Design review: a minibinder against a DUF4262 domain-containing protein

The target, a DUF4262 domain-containing protein from Oscillospiraceae: MKEELTMNNAVNWIYHYVSNNVKCDICGKEENKLPDYVCDAHTHGMNKYSHLEFQVVIDYGPKEVGRLLNIMGIKVRDGERFKSGDRIKGLYLDCDVELREIPDTCGTPVLRIIIPDRENKWPEESGYPYNMQMLATQALYTFKKTE

The starting binder, 68 residues long: RPDFPNIKSFDEMSLFEQILVLLAVMINRGFTAEQRAEYLKVKKELAEKGYKLEIPAENLKKIEELSQ

Modelled complex:
């Protein structure tokens, strides 16, 4: 599922949203692409600004993760540059987020938007699903059966 | 920000979920001896069912750093 967000301006990127814990209730067959409450939402197009892509893996749903990604994209379009370790204010009223460089499925670094839990604990101190945010993107897909 | 209702306890998770949670704990903080034993147990159970865990190189590097 993909969504382009326009805020009275054309944006020059898209984002992908992958969150698929689909279970067939009839046959019981399923393929869990990602753990519960974990997604892989990421931008395509930050290269137009010579910048790493952004990613969110906390599955707040396609609209909310898209909002976060597009806000960061707009900041880059408007001239801001980001790196691993940057704290970002203003995305949420009750917390900051932190950008951390994590490889995508191909090993290319992206800037993952690390979201603290409801007690404002970072992944090192938080519980599921917030503690899953330091896993490399490929690990989140590790158990997909090829055959 | 949304809450996540119905988070499973560790024992209610699938073996796949359990191994990823243990891997996340390991890369975040490192393993205690008890956590390492549980990781090896779950990994063995997955192998008996025909699944193999492959740890991405970036996560393996982090594990090695925390094991120093």
């Amino acid at each position: 599922m993909k969504e382009e967000l326009t805020m009275n301006n054309a944006v020059n990127w898209i984002y992908h949203y992958v969150s698929n814990n689909v279970k067939c209730d009839i046959c019981g067959k399923e393929e869990n692409k990602l753990p519960d409450y974990v997604c892989d939402a990421h931008t395509h197009g930050m290269n137009k600004y010579s910048h790493l892509e952004f990613q969110v893996v906390i599955d707040y749903g396609p609209k909310e993760v898209g909002r976060l990604l597009n806000i960061m994209g707009i900041k880059v379009r408007d001239g801001e540059r980001f790196k691993s370790g940057d704290r970002i204010k203003g995305l949420y009223l009750d917390c900051d987020v932190e950008l951390r460089e994590i490889p995508d499925t191909c090993g290319t670094p992206v800037l993952r938007i690390i979201i603290p839990d409801r007690e404002n604990k970072w992944p090192e101190e938080s519980g599921y699903p917030y503690n899953m945010q330091m896993l490399a993107t490929q690990a989140l897909y590790t158990f997909k059966k090829t055959e | 920000r949304p809450d996540f209702p119905n988070i499973k306890s560790f024992d209610e998770m699938s073996l796949f979920e359990q191994i990823l949670v243990l891997l996340a704990v390991m890369i975040n903080r490192g393993f205690t001896a008890e956590q390492r034993a549980e990781y090896l147990k779950v990994k063995k159970e997955l192998a008996e069912k025909g699944y193999k865990l492959e740890i991405p190189a970036e996560n393996l590097k982090k594990i090695e750093e925390l094991s120093q």

The binder's N-terminal loop lies against target Y37, Y60, Y92 and R118. Its first helix crosses a largely hydrophobic surface formed by target P35, Y128, M132 and L135, with acidic D36, E124 and E125 nearby. Later binder residues reach target A136 through K145. Every structure and binding outcome here comes from a computer model, and none from an assay.

Each step mutates the template, meaning the best binder so far, and mutations carry forward only where stated.

Step 1 is N28->I. In the first helix, N28 hydrogen-bonds to the backbone of target P123 and N131 and touches E124. Predicted affinity after the mutation is reduced. Isoleucine rests against target E124 and M134, but its side chain cannot hydrogen-bond, which probably explains the loss.

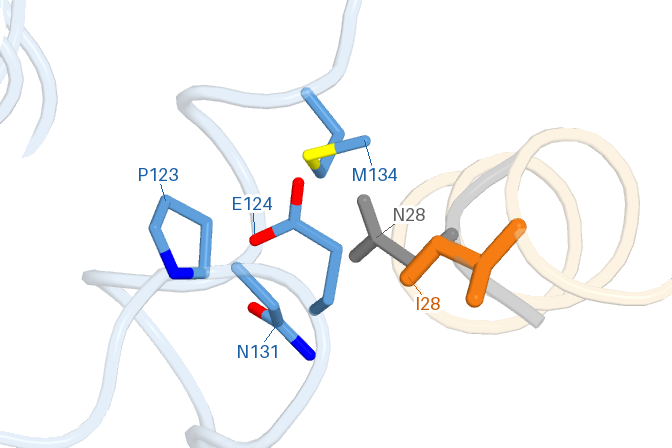
N28->I, with the old side chain in gray, the new one in orange, and target P123, E124, N131 and M134 in blue. Throughout, dashed lines are the polar contacts of just the one model drawn; the discussion ignores those that don't recur across predictions.

Step 2 pairs R1->Q with E17->Y. R1 lies against target Y60, Y92 and C95 and forms a salt bridge with D94, while E17, in the first helix, sits near the like charge of target D36. With both in place, predicted binding falls sharply. The model cannot place the binder reliably, so contacts offer no explanation.

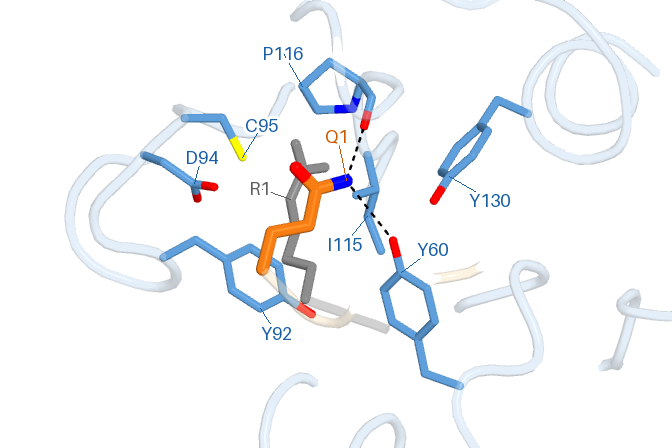
R1->Q among target Y60, Y92, D94 and C95.

Step 3 combines L53->I and N59->L. Loop residue L53 touches target F143, and N59, in the third helix, hydrogen-bonds to the backbone of target A136. With these in place, the binder is predicted to underperform the template badly. Its position is again uncertain. Losing the amide at 59 may matter, but neither mutation is isolated.

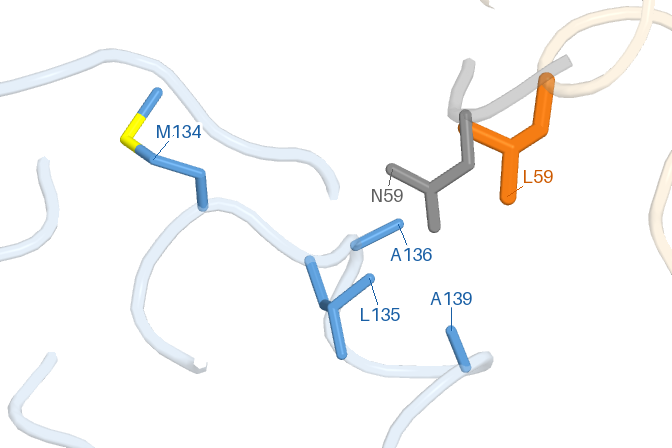
N59->L beside target M134, L135, A136 and A139.

Step 4 joins L53->I to I27->V. L53 touches target F143, and I27, in the first helix, touches target L135. In this model, the pair appears to leave the binder better at binding. V27 meets target M134 as well as L135, I53 shifts to target T142, and binder L20 also reaches L135. A closer fit of the helix is plausible, though the credit cannot be divided. Both mutations enter the template.

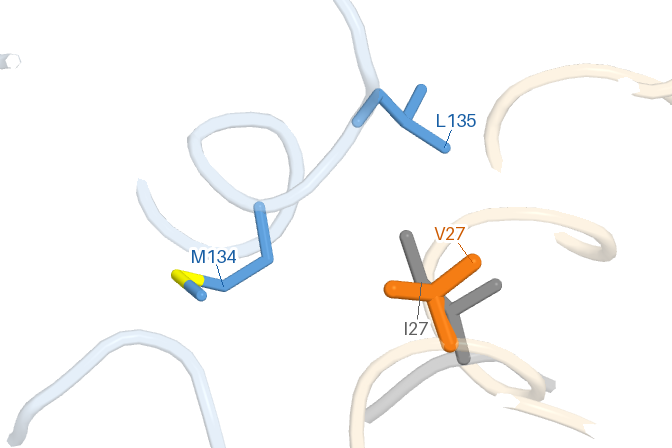
I27->V beside target M134 and L135.

Step 5 examines R1->P with N59->Q. R1 holds its salt bridge to target D94, and N59 now bonds to the backbone of target M134 and A136. Predicted binding is diminished by the pair. Q59 keeps those bonds, while P1 keeps the packing but gives up the salt bridge. Binder L23, P56 and E58 also lose contacts, so the cause is unclear.

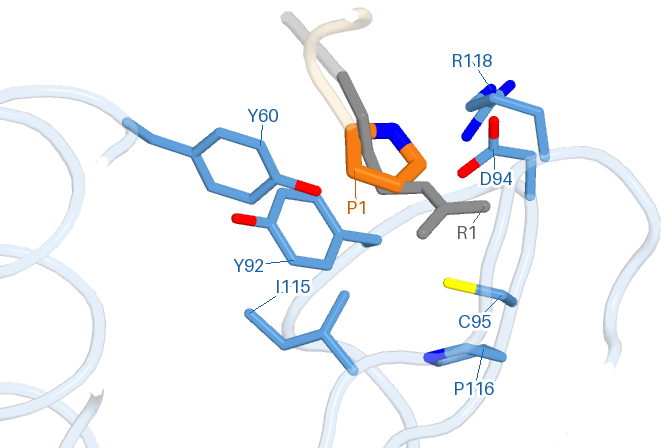
R1->P among target Y60, Y92, D94 and R118.

Step 6 tries V21->I with N59->Q. V21, in the first helix, touches target Y128, and N59 bonds to target M134 and A136. Put simply, the pair is predicted to make the binder stick less tightly. Both new residues keep those contacts, but elsewhere binder K8 loses its salt bridge to target D36 and binder L20 leaves target L135. The added bulk may shift how the binder sits.

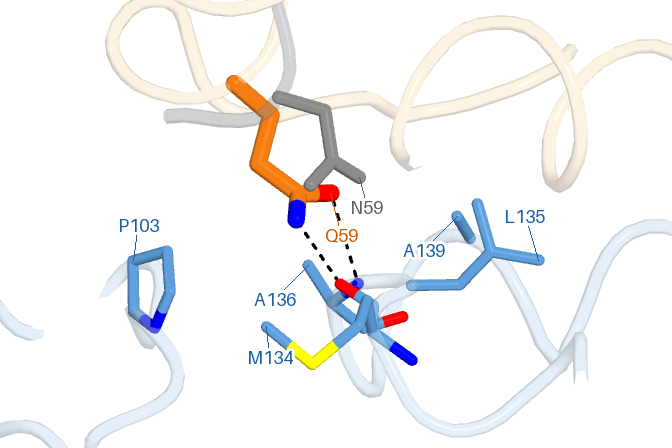
N59->Q near target P103, M134, L135 and A136.

Step 7 couples L20->H with N59->Q. L20, in the first helix, lies against target P35, M132, L135 and F143, and N59 has the same backbone bonds. Predicted affinity after these mutations is improved. H20 still touches target P35 and M132 and adds hydrogen bonds to the backbone of A139 and L140, while Q59 preserves the bonds of N59. Histidine may suit this spot because its ring both packs and bonds. Both mutations are kept.

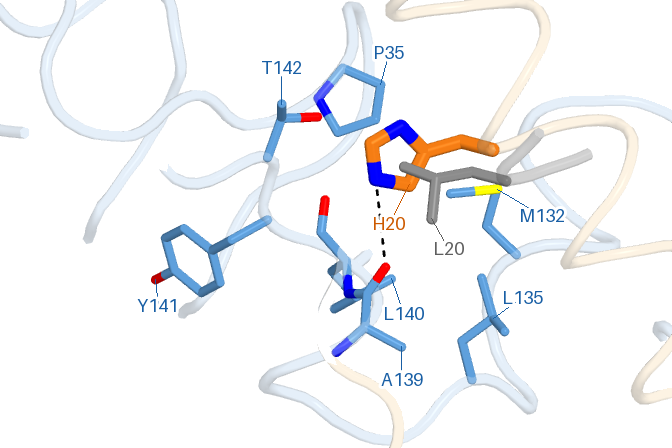
L20->H among target P35, M132, A139 and L140.

Step 8 is A24->R, at a first-helix position facing target N131 and M132. With arginine in place, computed binding falls steeply. R24 touches target Y128 and hydrogen-bonds to N131, but binder V21 and N28 lose packing. The long, charged side chain probably crowds its neighbors off the surface.

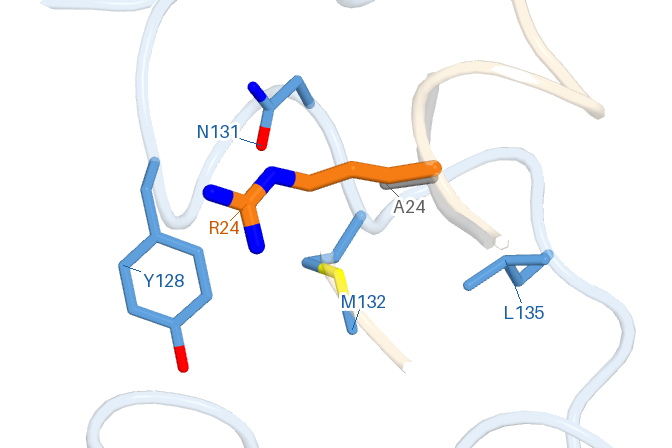
A24->R beside target Y128, N131 and M132.

Step 9 is D3->N, where the loop aspartate forms a salt bridge with target R118. The modelled binder appears to roughly match the template. N3 hydrogen-bonds to the same arginine, suggesting that the charge is dispensable. The template keeps D3.

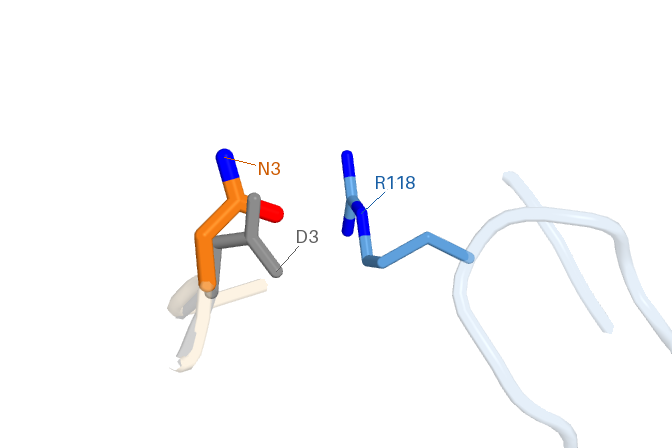
D3->N beside target R118.

Step 10 combines N28->A and Q59->N. Both old amides bond to target backbone, N28 at P123 and N131, and Q59 at M134 and A136. In this model, the pair leaves the binder far worse at binding. A28 retains only packing, and N59 bonds only to target A136. The lost hydrogen bonds are a likely cause, in line with step 1, though either mutation could contribute.

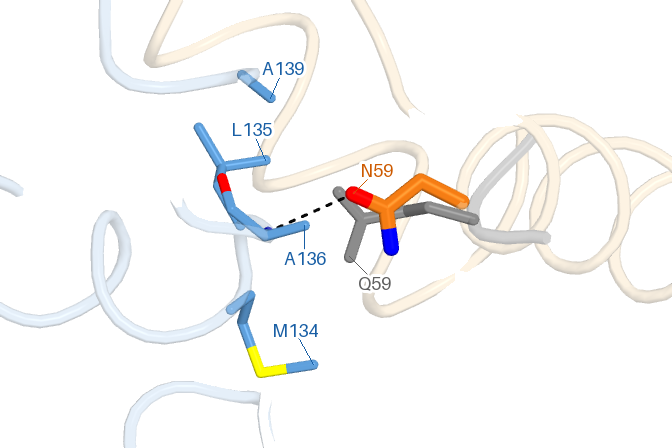
Q59->N beside target M134, L135 and A136.

Step 11 examines R1->P alone. R1 touches target Y92 and C95, pairs with D94 and sits near the like charge of R118. Predicted binding is enhanced, and P1 joins the template. Proline nestles against target Y60, Y92, C95 and R118. Ring packing and relief of repulsion may outweigh the salt bridge in this setting. This binder differs from the weaker one of step 5 only by H20, which points to a real contribution from the histidine.

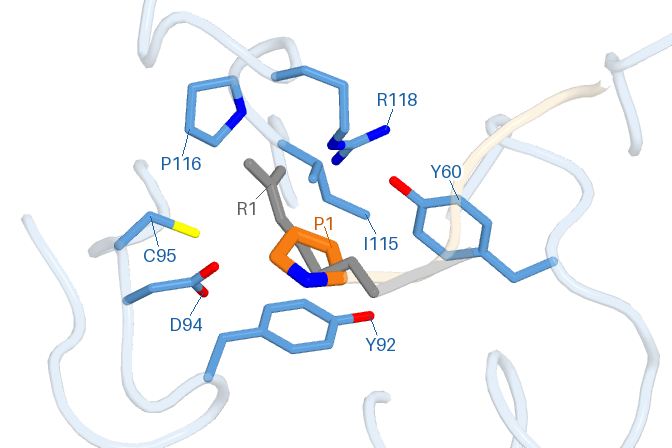
R1->P among target Y60, Y92, C95 and R118.

Step 12 pairs M13->V with E17->Q. Loop residue M13 touches target Y128, and E17 remains near target D36. Put simply, the binder is expected to stick much less tightly. Both new residues touch target Y128, while binder D3, I7 and A24 lose packing. Removing a like charge evidently guarantees no gain, and the contacts do not show which mutation is responsible.

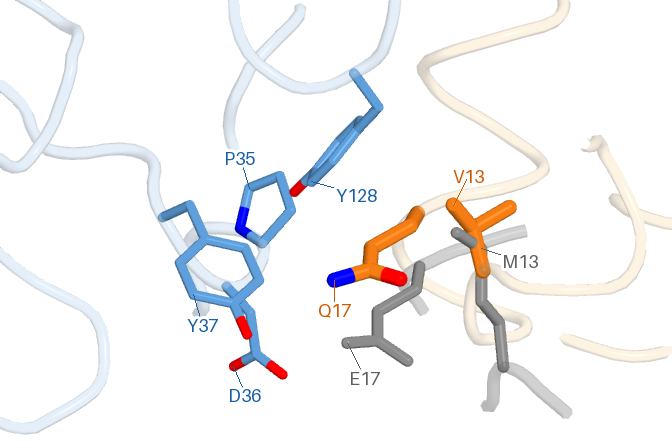
E17->Q and M13->V with target P35, D36, Y37 and Y128.

Step 13 is E17->D, shortening the acid near target D36. Predicted affinity after the mutation is improved, and D17 is kept. It lies against target P35 and D36 and hydrogen-bonds to the D36 backbone, while the backbones of binder P2 and K8 gain bonds to target Y60 and Y37. The like charge remains, so better geometry is the likelier reason.

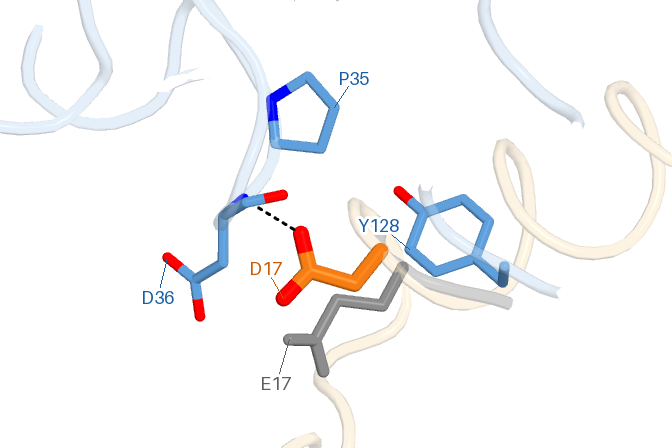
E17->D near target P35, D36 and Y128.

Step 14 is N28->Q. N28 now touches target E124 and M134 and bonds to the N131 backbone. With glutamine in place, predicted binding stays about level. Q28 bonds to target N131 and the backbone of P123 and S126, while binder K8 and R29 lose hydrogen bonds. Either amide seems to serve, and N28 stays.

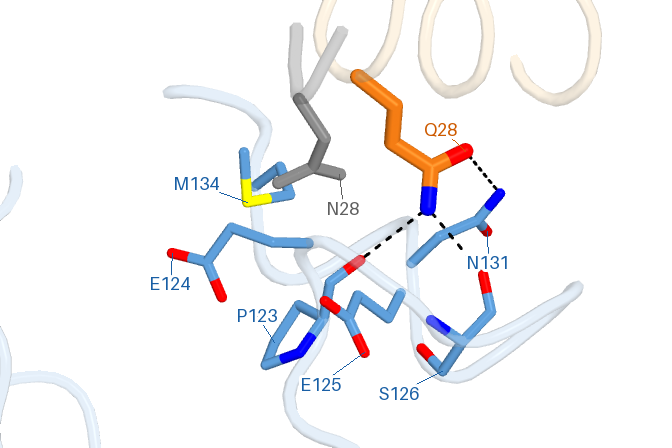
N28->Q among target P123, E124, S126 and N131.

Step 15 is L23->E, at a first-helix leucine resting on target L135. With it in place, the modelled binder appears to underperform the template by a wide margin. E23 still touches L135, so the likely cost is placing a charge against a hydrophobic side chain.

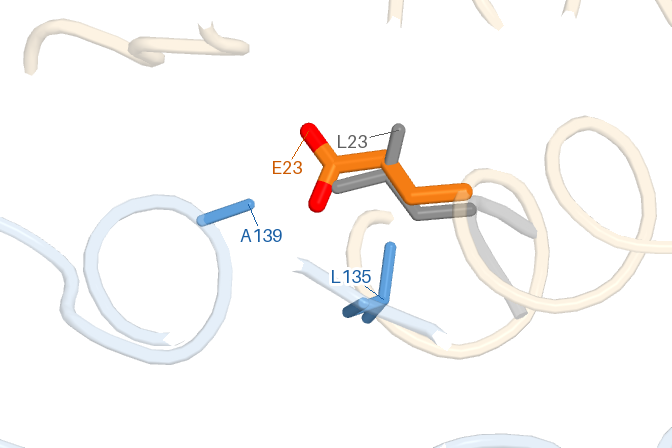
L23->E beside target L135 and A139.

Step 16 is M13->R, where methionine lies against target Y128. In this model, the mutation appears to leave the binder worse at binding. R13 keeps that contact, although binder A24 loses its own with Y128. The contacts do not clearly explain the result, but methionine may fit the ring better.

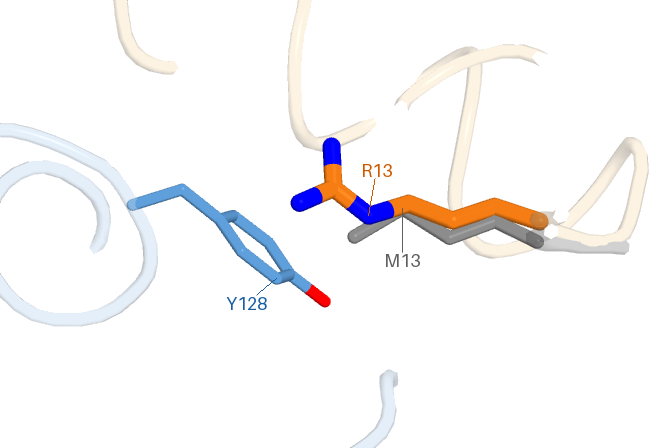
M13->R beside target Y128.

The best design is the template from step 13, carrying R1->P, E17->D, L20->H, I27->V, L53->I and N59->Q. It is predicted to bind far better than the starting binder, and its interface is modelled with confidence.

Its sequence: PPDFPNIKSFDEMSLFDQIHVLLAVMVNRGFTAEQRAEYLKVKKELAEKGYKIEIPAEQLKKIEELSQ

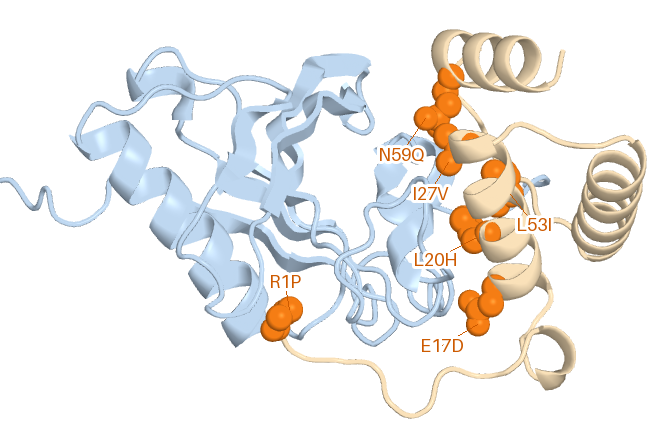
The whole final complex, with the target in pale blue, the binder in pale orange and side chains that differ from the start as orange spheres.

The predictions favor a binder whose first helix presents a compact, nonpolar face to target Y128, M132, M134 and L135, using V21, L23, a small A24 and V27. V27 is supported only together with I53, which meets target T142. Around that face they favor side chains that hydrogen-bond to target backbone: aspartate at binder position 17, histidine at 20, and amides at 28 and 59. In the N-terminal loop, they favor proline at 1 against target Y60 and Y92, at least alongside H20 and Q59, and methionine at 13. Binder F4 sits among target Y37, Y60 and Y130, but its importance is untested. The predictions argue against a charge at 23, arginine at 13 or 24, and a nonpolar replacement at 28.